Substitutions in an antibody against an SH3b domain-containing protein

The antibody Fv covered a surface of loops and strands on its target, an SH3b domain-containing protein, and reached the edge of a helix. The patch mixed aromatic and aliphatic side chains with polar and charged ones. All structures and binding outcomes here were predicted by computer, not measured.

Target sequence: MTPQQPFGTVVSSIGVNLRRYPSTDSVILGTLNKDAQVGLKSKVHAQDIDGNSIWYLLRDQAAWVAARHVDNTGQVPLSKDADGAG

Starting antibody: VH: QVQLVQSGAEVKKPGASVKVSCKGSGYTFTKGAVHWVRQAPGQRLEWIGEIILFIDLAKYNQKFKGRVTLTVDISASTAYMELSSLRSEDTAVYYCARHPDDNEFGIAIWGQGTLVTVSS VL: DVVMTQSPLSLPVTPGEPASISCRSSQSLVSSNGLLGLNWYLQKPGQSPQLLIYGVSNRDSGVPDRFSGSGSGTDFTLKISRVEAEDVGVYYCMQSTFWPYTFGQGTKVEIK

Here is the predicted structure of the unmutated complex.
Amino acid sequence: MTPQQPFGTVVSSIGVNLRRYPSTDSVILGTLNKDAQVGLKSKVHAQDIDGNSIWYLLRDQAAWVAARHVDNTGQVPLSKDADGAG
Amino acid sequence: QVQLVQSGAEVKKPGASVKVSCKGSGYTFTKGAVHWVRQAPGQRLEWIGEIILFIDLAKYNQKFKGRVTLTVDISASTAYMELSSLRSEDTAVYYCARHPDDNEFGIAIWGQGTLVTVSS
Amino acid sequence: DVVMTQSPLSLPVTPGEPASISCRSSQSLVSSNGLLGLNWYLQKPGQSPQLLIYGVSNRDSGVPDRFSGSGSGTDFTLKISRVEAEDVGVYYCMQSTFWPYTFGQGTKVEIK
């Protein structure tokens, strides 16, 4: 039995920035357009963006996105739990 | 000016642990992450992991998960790498490194390295 | 893990002549969203690595313009247009697109 891995869909009309760290102080590595889908590995509480302090670590590349602009399809574990911290 | 200064060389026996320190100065310490990289004799550089300082979150190369712990002491502007259950294969120079404040695309600031020797 | 393979592993050079180092990755370093993290380092004898090139072709601050990087997908090249004595050391490519970050074997450049 394999759990379905969560995906995110970009819902912002202007897209969402890919960040090196979960903060708008981080460099922008690139941008995802509205309706783009990405695998989500884990989440953290970090910088608040319009009332949402959740940031997602992407599964298939070394980058973060603000959850404010992304609609997910399932449970996303906290990064400390996803890395086996226990 | 931006510097990372590491603790001195260590000689350890198999099965012991080692904790290497990395003190930062000349920049906003909590911005970004500190990376850890090692170089065994005759081997390529090997990324161990990173710690994102402002959220105190470590990410590890799976090869080292379970034996390495990355931590930070913000008040002392110091990051730490602890490697447990040491083996002779862990003999290497260990580096801490980070991005400059004004260029987060490259890891350009490196500590001087800490030689850890594991011998019976 | 992405395997990075450099060639040559040893490169004796004459000062004033060009040099070229190849780096090949086991998979494309362009992520599905366009992220591309291919970097070059020089480790001079007795020193820590120093960044030369980030993001394939961007020189780090203070790096002379005789160093240039190029490539795409899986094939990347570092060129030194005119080698100087201070350029000796071991050159590494490194990918930072995917976890974990991985390095090539190194190319030792020395004066012959």
């Amino acid at each position: 039995m394999t759990p379905q891995q969560p995906f995110g869909t970009v819902v912002s009309s202007i897209g969402v920035n890919l960040r090196r760290y979960p903060s708008t102080d981080s460099v922008i590595l690139g941008t995802l357009n509205k309706d783009a889908q990405v695998g989500l590995k884990s989440k953290v509480h970090a910088q608040d963006i319009d009332g949402n302090s959740i940031w997602y670590l992407l599964r298939d590349q070394a980058a973060w996105v603000a959850a404010r602009h992304v609609d997910n399809t399932g449970q996303v574990p906290l990064s400390k739990d996803a890395d086996g911290a226990g | 000016q931006v510097q990372l200064v590491q603790s001195g060389a260590e000689v350890k026996k198999p099965g012991a642990s080692v904790k290497v320190s990395c003190k930062g100065s000349g920049y906003t310490f909590t911005k970004g992450a500190v990376h850890w990289v090692r170089q065994a004799p005759g081997q390529r550089l090997e990324w161990i992991g990173e710690i994102i300082l402002f959220i105190d979150l470590a990410k590890y190369n799976q090869k080292f998960k379970g034996r390495v712990t990355l931590t930070v002491d913000i008040s002392a502007s110091t990051a730490y790498m602890e490697l447990s259950s040491l083996r002779s294969e862990d003999t290497a120079v260990y580096y801490c490194a980070r991005h400059p404040d004004d260029n987060e695309f490259g890891i350009a600031i490196w500590g001087q390295g800490t030689l850890v020797t594991v011998s019976s | 893990d992405v395997v990075m393979t450099q060639s040559p592993l040893s490169l004796p050079v004459t000062p004033g002549e060009p040099a070229s180092i190849s780096c090949r990755s086991s998979q494309s370093l362009v992520s599905s969203n366009g992220l591309l993290g291919l970097n070059w380092y020089l480790q001079k004898p007795g020193q820590s690595p120093q960044l030369l090139i980030y993001g394939v072709s961007n020189r780090d601050s203070g790096v002379p313009d005789r160093f240039s990087g190029s490539g795409s997908g899986t094939d990347f090249t570092l060129k030194i247009s005119r080698v100087e004595a201070e350029d000796v050391g071991v050159y590494y490519c490194m990918q930072s697109t995917f976890w974990p970050y991985t390095f090539g074997q190194g190319t030792k450049v020395e004066i012959k």

HC and LC mark the antibody's heavy- and light-chain residues, numbered sequentially along each chain rather than by an antibody scheme. Residues with neither label belong to the target. Each mutant was made from, and compared with, the working design, meaning the best so far.

1. The first mutant had arginine in place of HC Ala33, which rested against Tyr21, and valine in place of HC Ile52, which touched Tyr21, Pro22 and Trp64. If these substitutions were made, binding would probably be compromised. The arginine lay against the like-charged Arg20, and the shorter valine reached only Tyr21. Repulsion, lost packing or both may have been responsible.

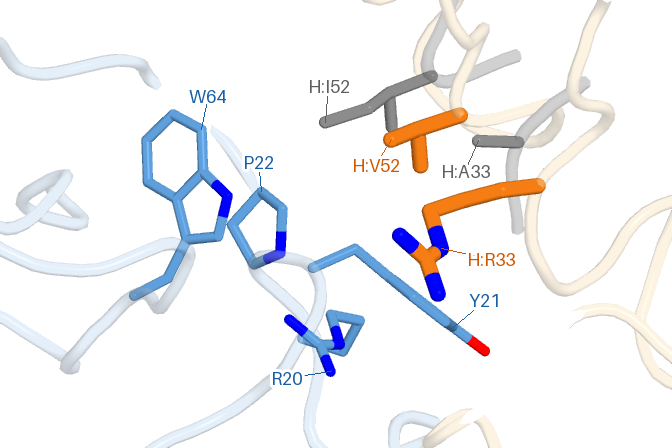
Arginine in place of HC Ala33 and valine in place of HC Ile52, with old side chains gray, new ones orange, and target Arg20, Tyr21, Pro22 and Trp64 blue. Throughout, dashed lines are the polar contacts of just the one model drawn; only those that persist from model to model count as bonds in the text.

2. Histidine went in place of HC Leu57, which lay against Trp64 and Ser79. The predicted call: no real difference. Histidine kept Ser79, exchanged Trp64 for Val44 and hydrogen-bonded to Asp83, while HC Lys65 lost its bond to the Asp83 backbone. Gains and losses apparently cancelled.

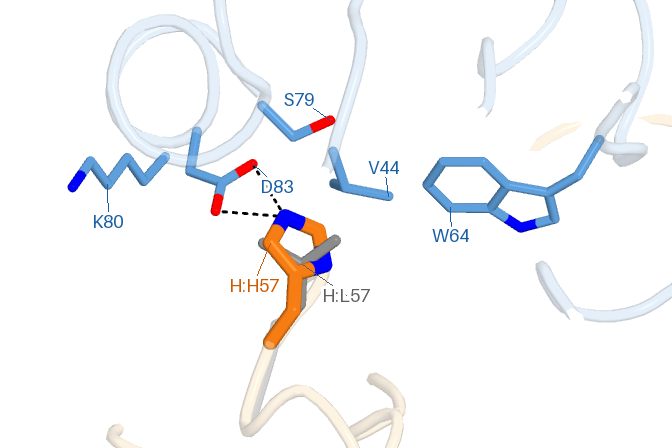
Histidine in place of HC Leu57, with target Val44, Trp64, Ser79 and Asp83.

3. Glycine was put in place of HC His99, a CDR-H3 residue touching Tyr21. The change did not appreciably alter the antibody's predicted affinity. Glycine made no lasting contact with the target, which suggested that the histidine had contributed little.

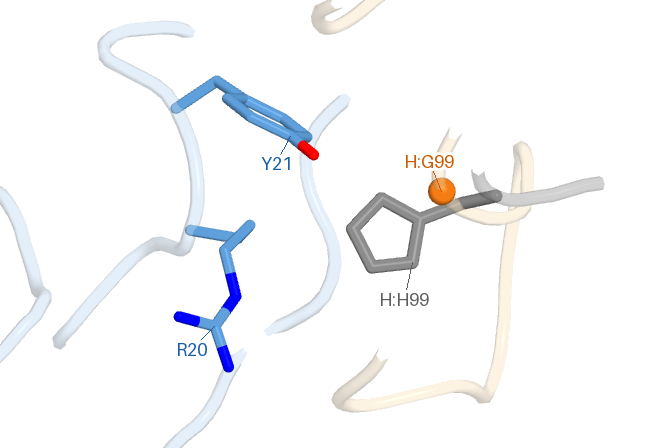
Glycine in place of HC His99, with target Arg20 and Tyr21.

4. Tyrosine was tried in place of the same HC His99, beside Tyr21. In the prediction this seemed to help, and the mutant became the working design. Tyrosine lay against Arg20, which gained a hydrogen bond to the HC Glu104 backbone and lost one to LC Tyr101. A broad aromatic ring suits arginine's flat charged group, plausibly explaining the gain.

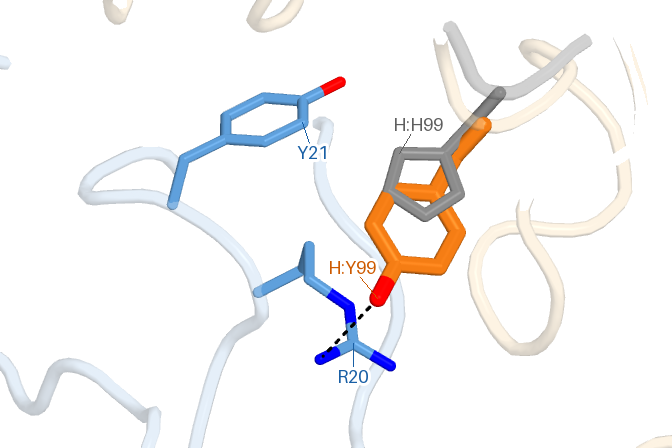
Tyrosine in place of HC His99, with target Arg20 and Tyr21.

5. Next came phenylalanine in place of LC Trp99, which touched the target's Leu57 and Ala62. The computed consequence was that binding improved, and the substitution was carried forward. The smaller ring kept only Ala62, while LC Ser31 regained packing against Gln61 and HC Lys59 no longer sat near the like-charged Lys41. The benefit may therefore have been indirect.

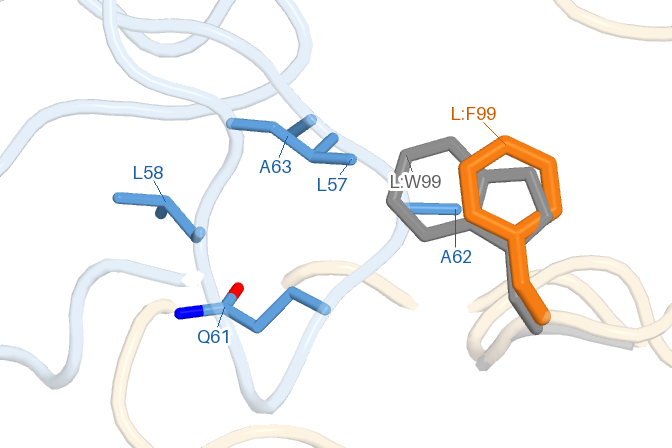
Phenylalanine in place of LC Trp99, with target Leu57, Gln61 and Ala62.

6. Phenylalanine went in place of HC Tyr99, which by now both touched Arg20 and hydrogen-bonded to it. Binding was expected to be on par with that of the working design, which kept its tyrosine. The ring still met Arg20, and LC Tyr101 and the LC Ser96 backbone formed hydrogen bonds to that arginine, perhaps compensating for the missing hydroxyl.

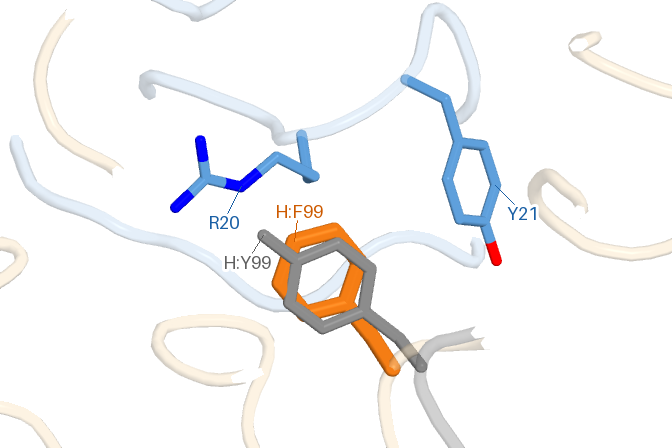
Phenylalanine in place of HC Tyr99, with target Arg20 and Tyr21.

7. This mutant combined phenylalanine in place of HC His35, which grazed Tyr21, with valine in place of HC Ala58, which had no regular target partner. With both made, binding would probably be severely compromised. Neither new residue engaged the target. HC Lys59 approached Lys41 again, and HC Glu104 lost its packing against Arg20, but these shifts hardly explained so large a loss.

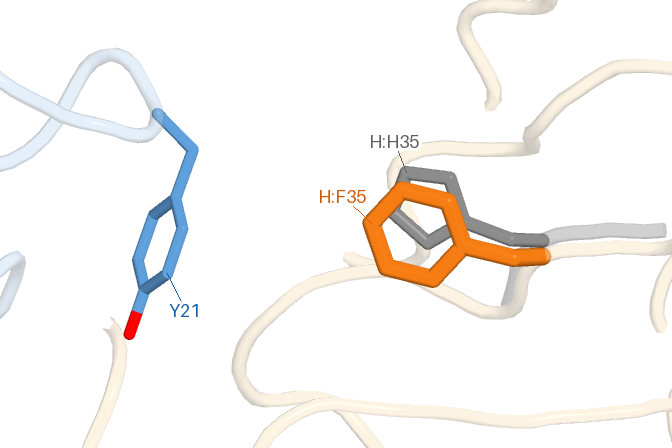
Phenylalanine in place of HC His35, with target Tyr21.

8. Histidine was put in place of both HC Phe54, which covered Tyr21, Pro22 and Ser23, and HC Tyr99, the partner of Arg20. The predicted call: worse. HC His54 held no steady contact, and HC His99 only brushed Arg20. The smaller, more polar rings probably covered this loop less well, though their effects could not be separated.

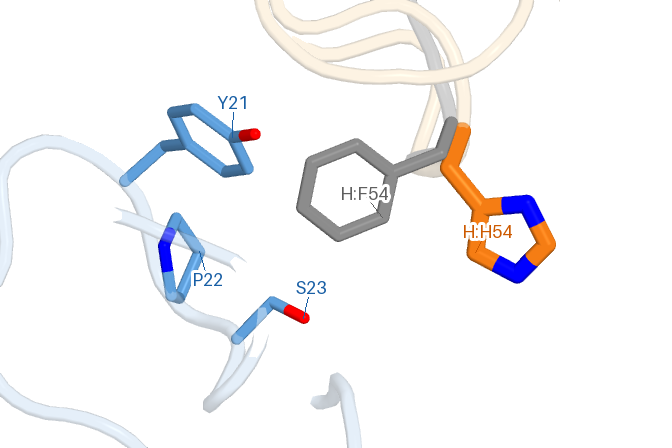
Histidine in place of HC Phe54, with target Tyr21, Pro22 and Ser23.

9. Leucine went in place of HC Glu104. The glutamate had touched Arg20, Tyr21 and Val27, hydrogen-bonded to Ser26 and the Val27 backbone, and bonded to Arg20 through its own backbone. The change sharply decreased predicted affinity. Leucine kept only the packing against Val27, and HC Tyr99 also lost its bond to Arg20. A hydrocarbon side chain cannot accept hydrogen bonds, which likely undid this polar network.

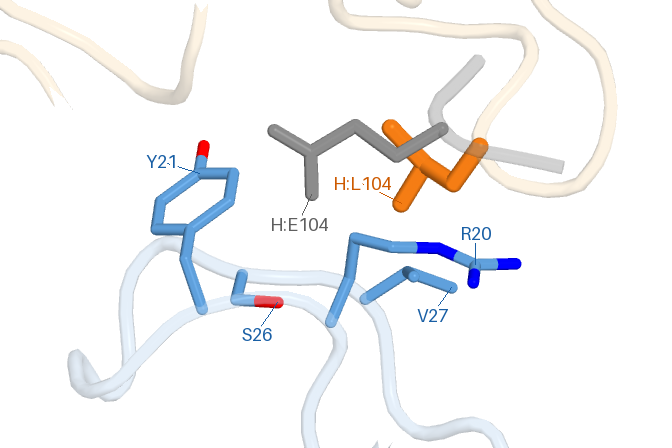
Leucine in place of HC Glu104, with target Arg20, Tyr21, Ser26 and Val27.

10. Asparagine in place of HC Tyr99, which held Arg20, was paired with leucine in place of LC Tyr101, which skimmed Arg20 and Ala62. The pair seemed to hurt modelled binding badly. Asparagine only grazed Tyr21, leucine had no lasting partner, and the HC Glu104 backbone released Arg20. Removing both rings probably left that arginine poorly supported.

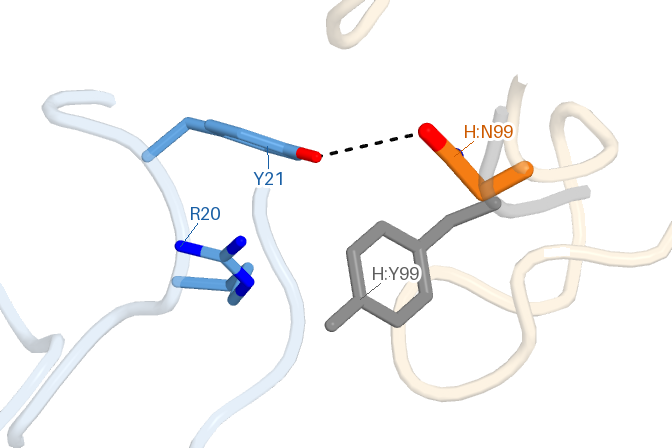
Asparagine in place of HC Tyr99, with target Arg20 and Tyr21.

11. Lysine was tried in place of LC Ser96, which lightly touched Arg20 and Ala62. The computed consequence was that binding worsened. Lysine brought a positive charge close to Arg20, whose hydrogen bond to HC Tyr99 disappeared. Repulsion was the likely cause.

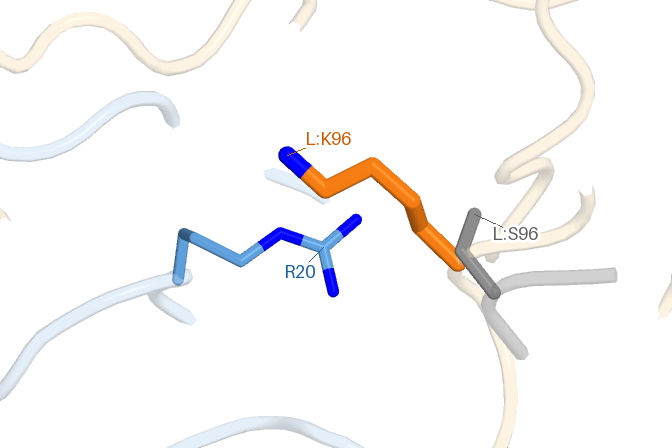
Lysine in place of LC Ser96, with target Arg20.

12. This mutant had methionine in place of HC His35, at the edge of Tyr21, and histidine in place of LC Tyr101, at the edge of Arg20 and Ala62. Binding was expected to be weaker than the working design's. Methionine made no steady contact, histidine only brushed Ala62, and HC Glu104 stopped packing against Arg20. One or both original residues may have helped position their neighbours.

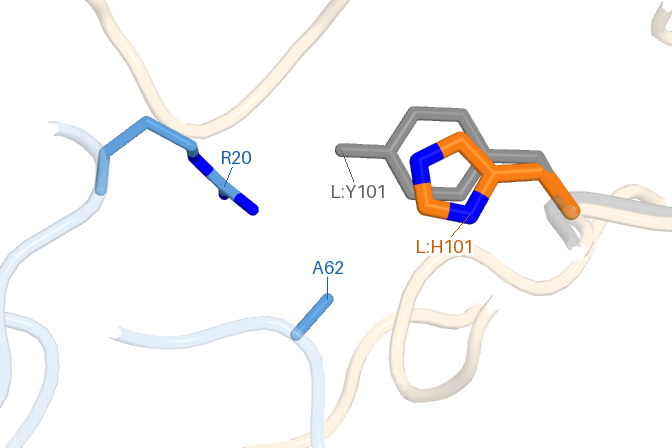
Histidine in place of LC Tyr101, with target Arg20 and Ala62.

13. Valine went in place of LC Asn33, which then rested on Leu18. Were this substitution made, binding would probably be much the same. Valine touched Leu18, Leu32 and Gln61, but HC Tyr99 lost its hydrogen bond to Arg20, possibly offsetting the added packing.

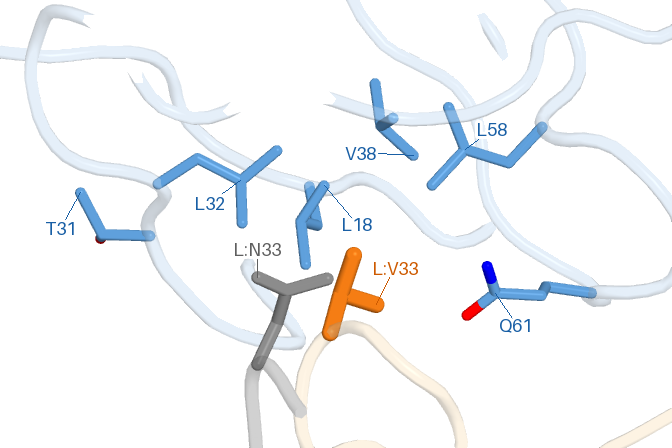
Valine in place of LC Asn33, with target Leu18, Leu32 and Gln61.

14. Tryptophan was put in place of HC Glu104, which engaged Arg20, Tyr21, Ser26 and Val27. The predicted call: worse. The large ring lay against all of these and the backbone bond to Arg20 survived, but the hydrogen bonds to Ser26 and Val27 did not. The retained contacts may explain why tryptophan cost less than leucine, although bulk apparently could not replace the carboxylate.

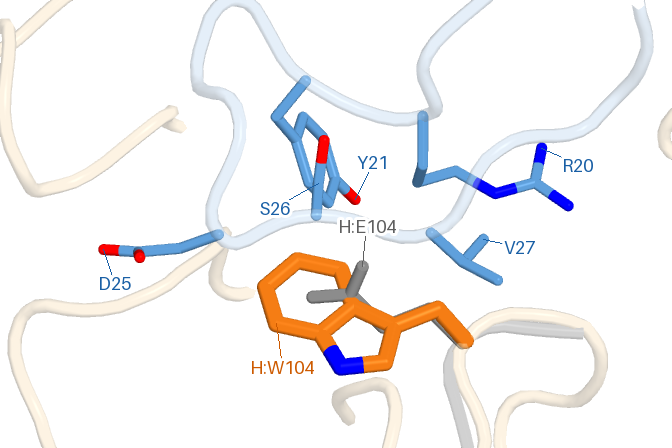
Tryptophan in place of HC Glu104, with target Arg20, Tyr21, Ser26 and Val27.

15. Proline in place of HC Ala58, which had no steady target contact, came with aspartate in place of LC Ser96, which grazed Arg20 and Ala62. Together they increased predicted affinity, and both entered the working design. Aspartate formed a salt bridge with Arg20, while proline just reached Asp83. Charge pairing would fit the opposite result with lysine, but neither substitution was tested alone.

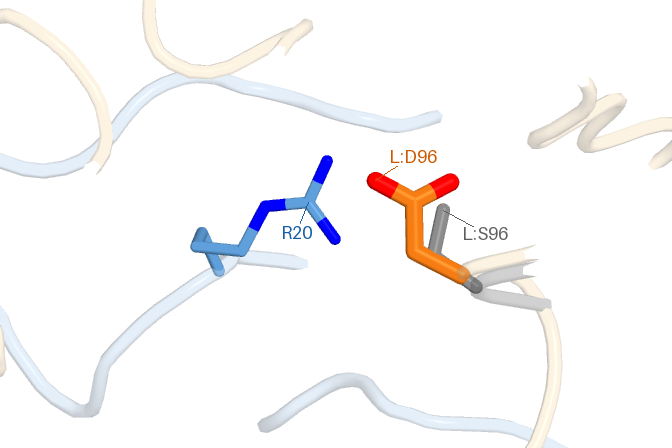
Aspartate in place of LC Ser96, with target Arg20.

16. Valine was tried in place of LC Leu35, which lay against Leu29. The change seemed to do little to modelled binding and was not kept. Valine preserved the contact and added a hydrogen bond between its backbone and that of Leu29. Either aliphatic side chain appeared adequate.

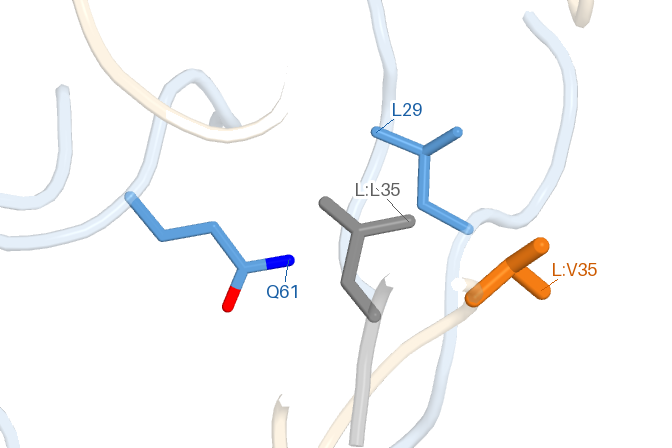
Valine in place of LC Leu35, with target Leu29 and Gln61.

17. Phenylalanine again went in place of HC Tyr99, whose hydrogen-bond partner Arg20 was now also paired with LC Asp96. The computed consequence was that binding worsened. The ring touched Arg20 and Tyr21, but unlike in mutant 6, no new hydrogen bonds to Arg20 appeared. HC Phe54 also lost Tyr21, and HC Phe105 lost Val27. The hydroxyl's value seemed to depend on its surroundings.

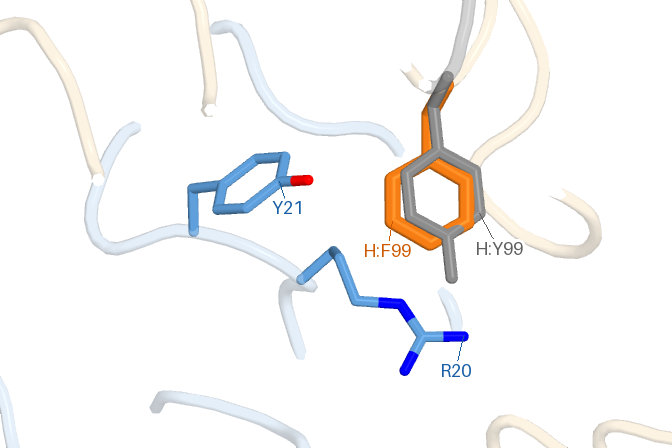
Phenylalanine in place of HC Tyr99, with target Arg20 and Tyr21.

18. Tyrosine was put in place of LC Phe98, which rested against Asp60. Binding was expected to be on par with that of the working design, which stayed unchanged. The ring kept the same contact, and its added hydroxyl apparently found no partner on the target.

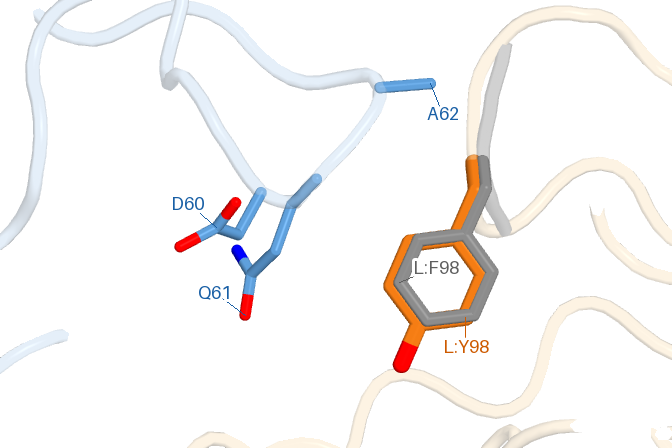
Tyrosine in place of LC Phe98, with target Asp60, Gln61 and Ala62.

The best design overall was mutant 15. It carried proline in place of HC Ala58, tyrosine in place of HC His99, aspartate in place of LC Ser96 and phenylalanine in place of LC Trp99. Its interface was modelled with confidence, and its predicted binding was far better than the starting antibody's.

Final antibody: VH: QVQLVQSGAEVKKPGASVKVSCKGSGYTFTKGAVHWVRQAPGQRLEWIGEIILFIDLPKYNQKFKGRVTLTVDISASTAYMELSSLRSEDTAVYYCARYPDDNEFGIAIWGQGTLVTVSS VL: DVVMTQSPLSLPVTPGEPASISCRSSQSLVSSNGLLGLNWYLQKPGQSPQLLIYGVSNRDSGVPDRFSGSGSGTDFTLKISRVEAEDVGVYYCMQDTFFPYTFGQGTKVEIK

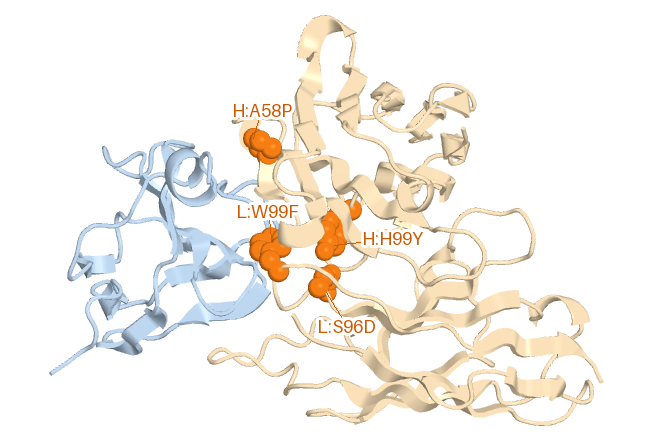
The whole final complex, with the target pale blue, the antibody pale orange and the side chains that differ from the start as orange spheres.

The predictions favored a binder built around the target loop from Arg20 to Val27. Arg20 was best served by an aromatic ring at HC 99, preferably tyrosine, and by aspartate at LC 96, a choice tested only alongside HC Pro58. HC 104 favored glutamate, with its hydrogen bonds to Ser26 and the Val27 backbone. Around this polar centre, HC Ala33, HC Ile52 and HC Phe54 gave Tyr21 and its neighbours a nonpolar cover, and phenylalanine was preferred to tryptophan at LC 99, against Ala62. HC 57, LC 33, LC 35 and LC 98 each tolerated the alternative tried.

The predictions argued against positive charge near Arg20 and against hydrophobic replacements for HC Glu104. On the weaker evidence of paired substitutions, they also favored keeping HC His35 and LC Tyr101, and avoiding smaller side chains at HC 52 and HC 54.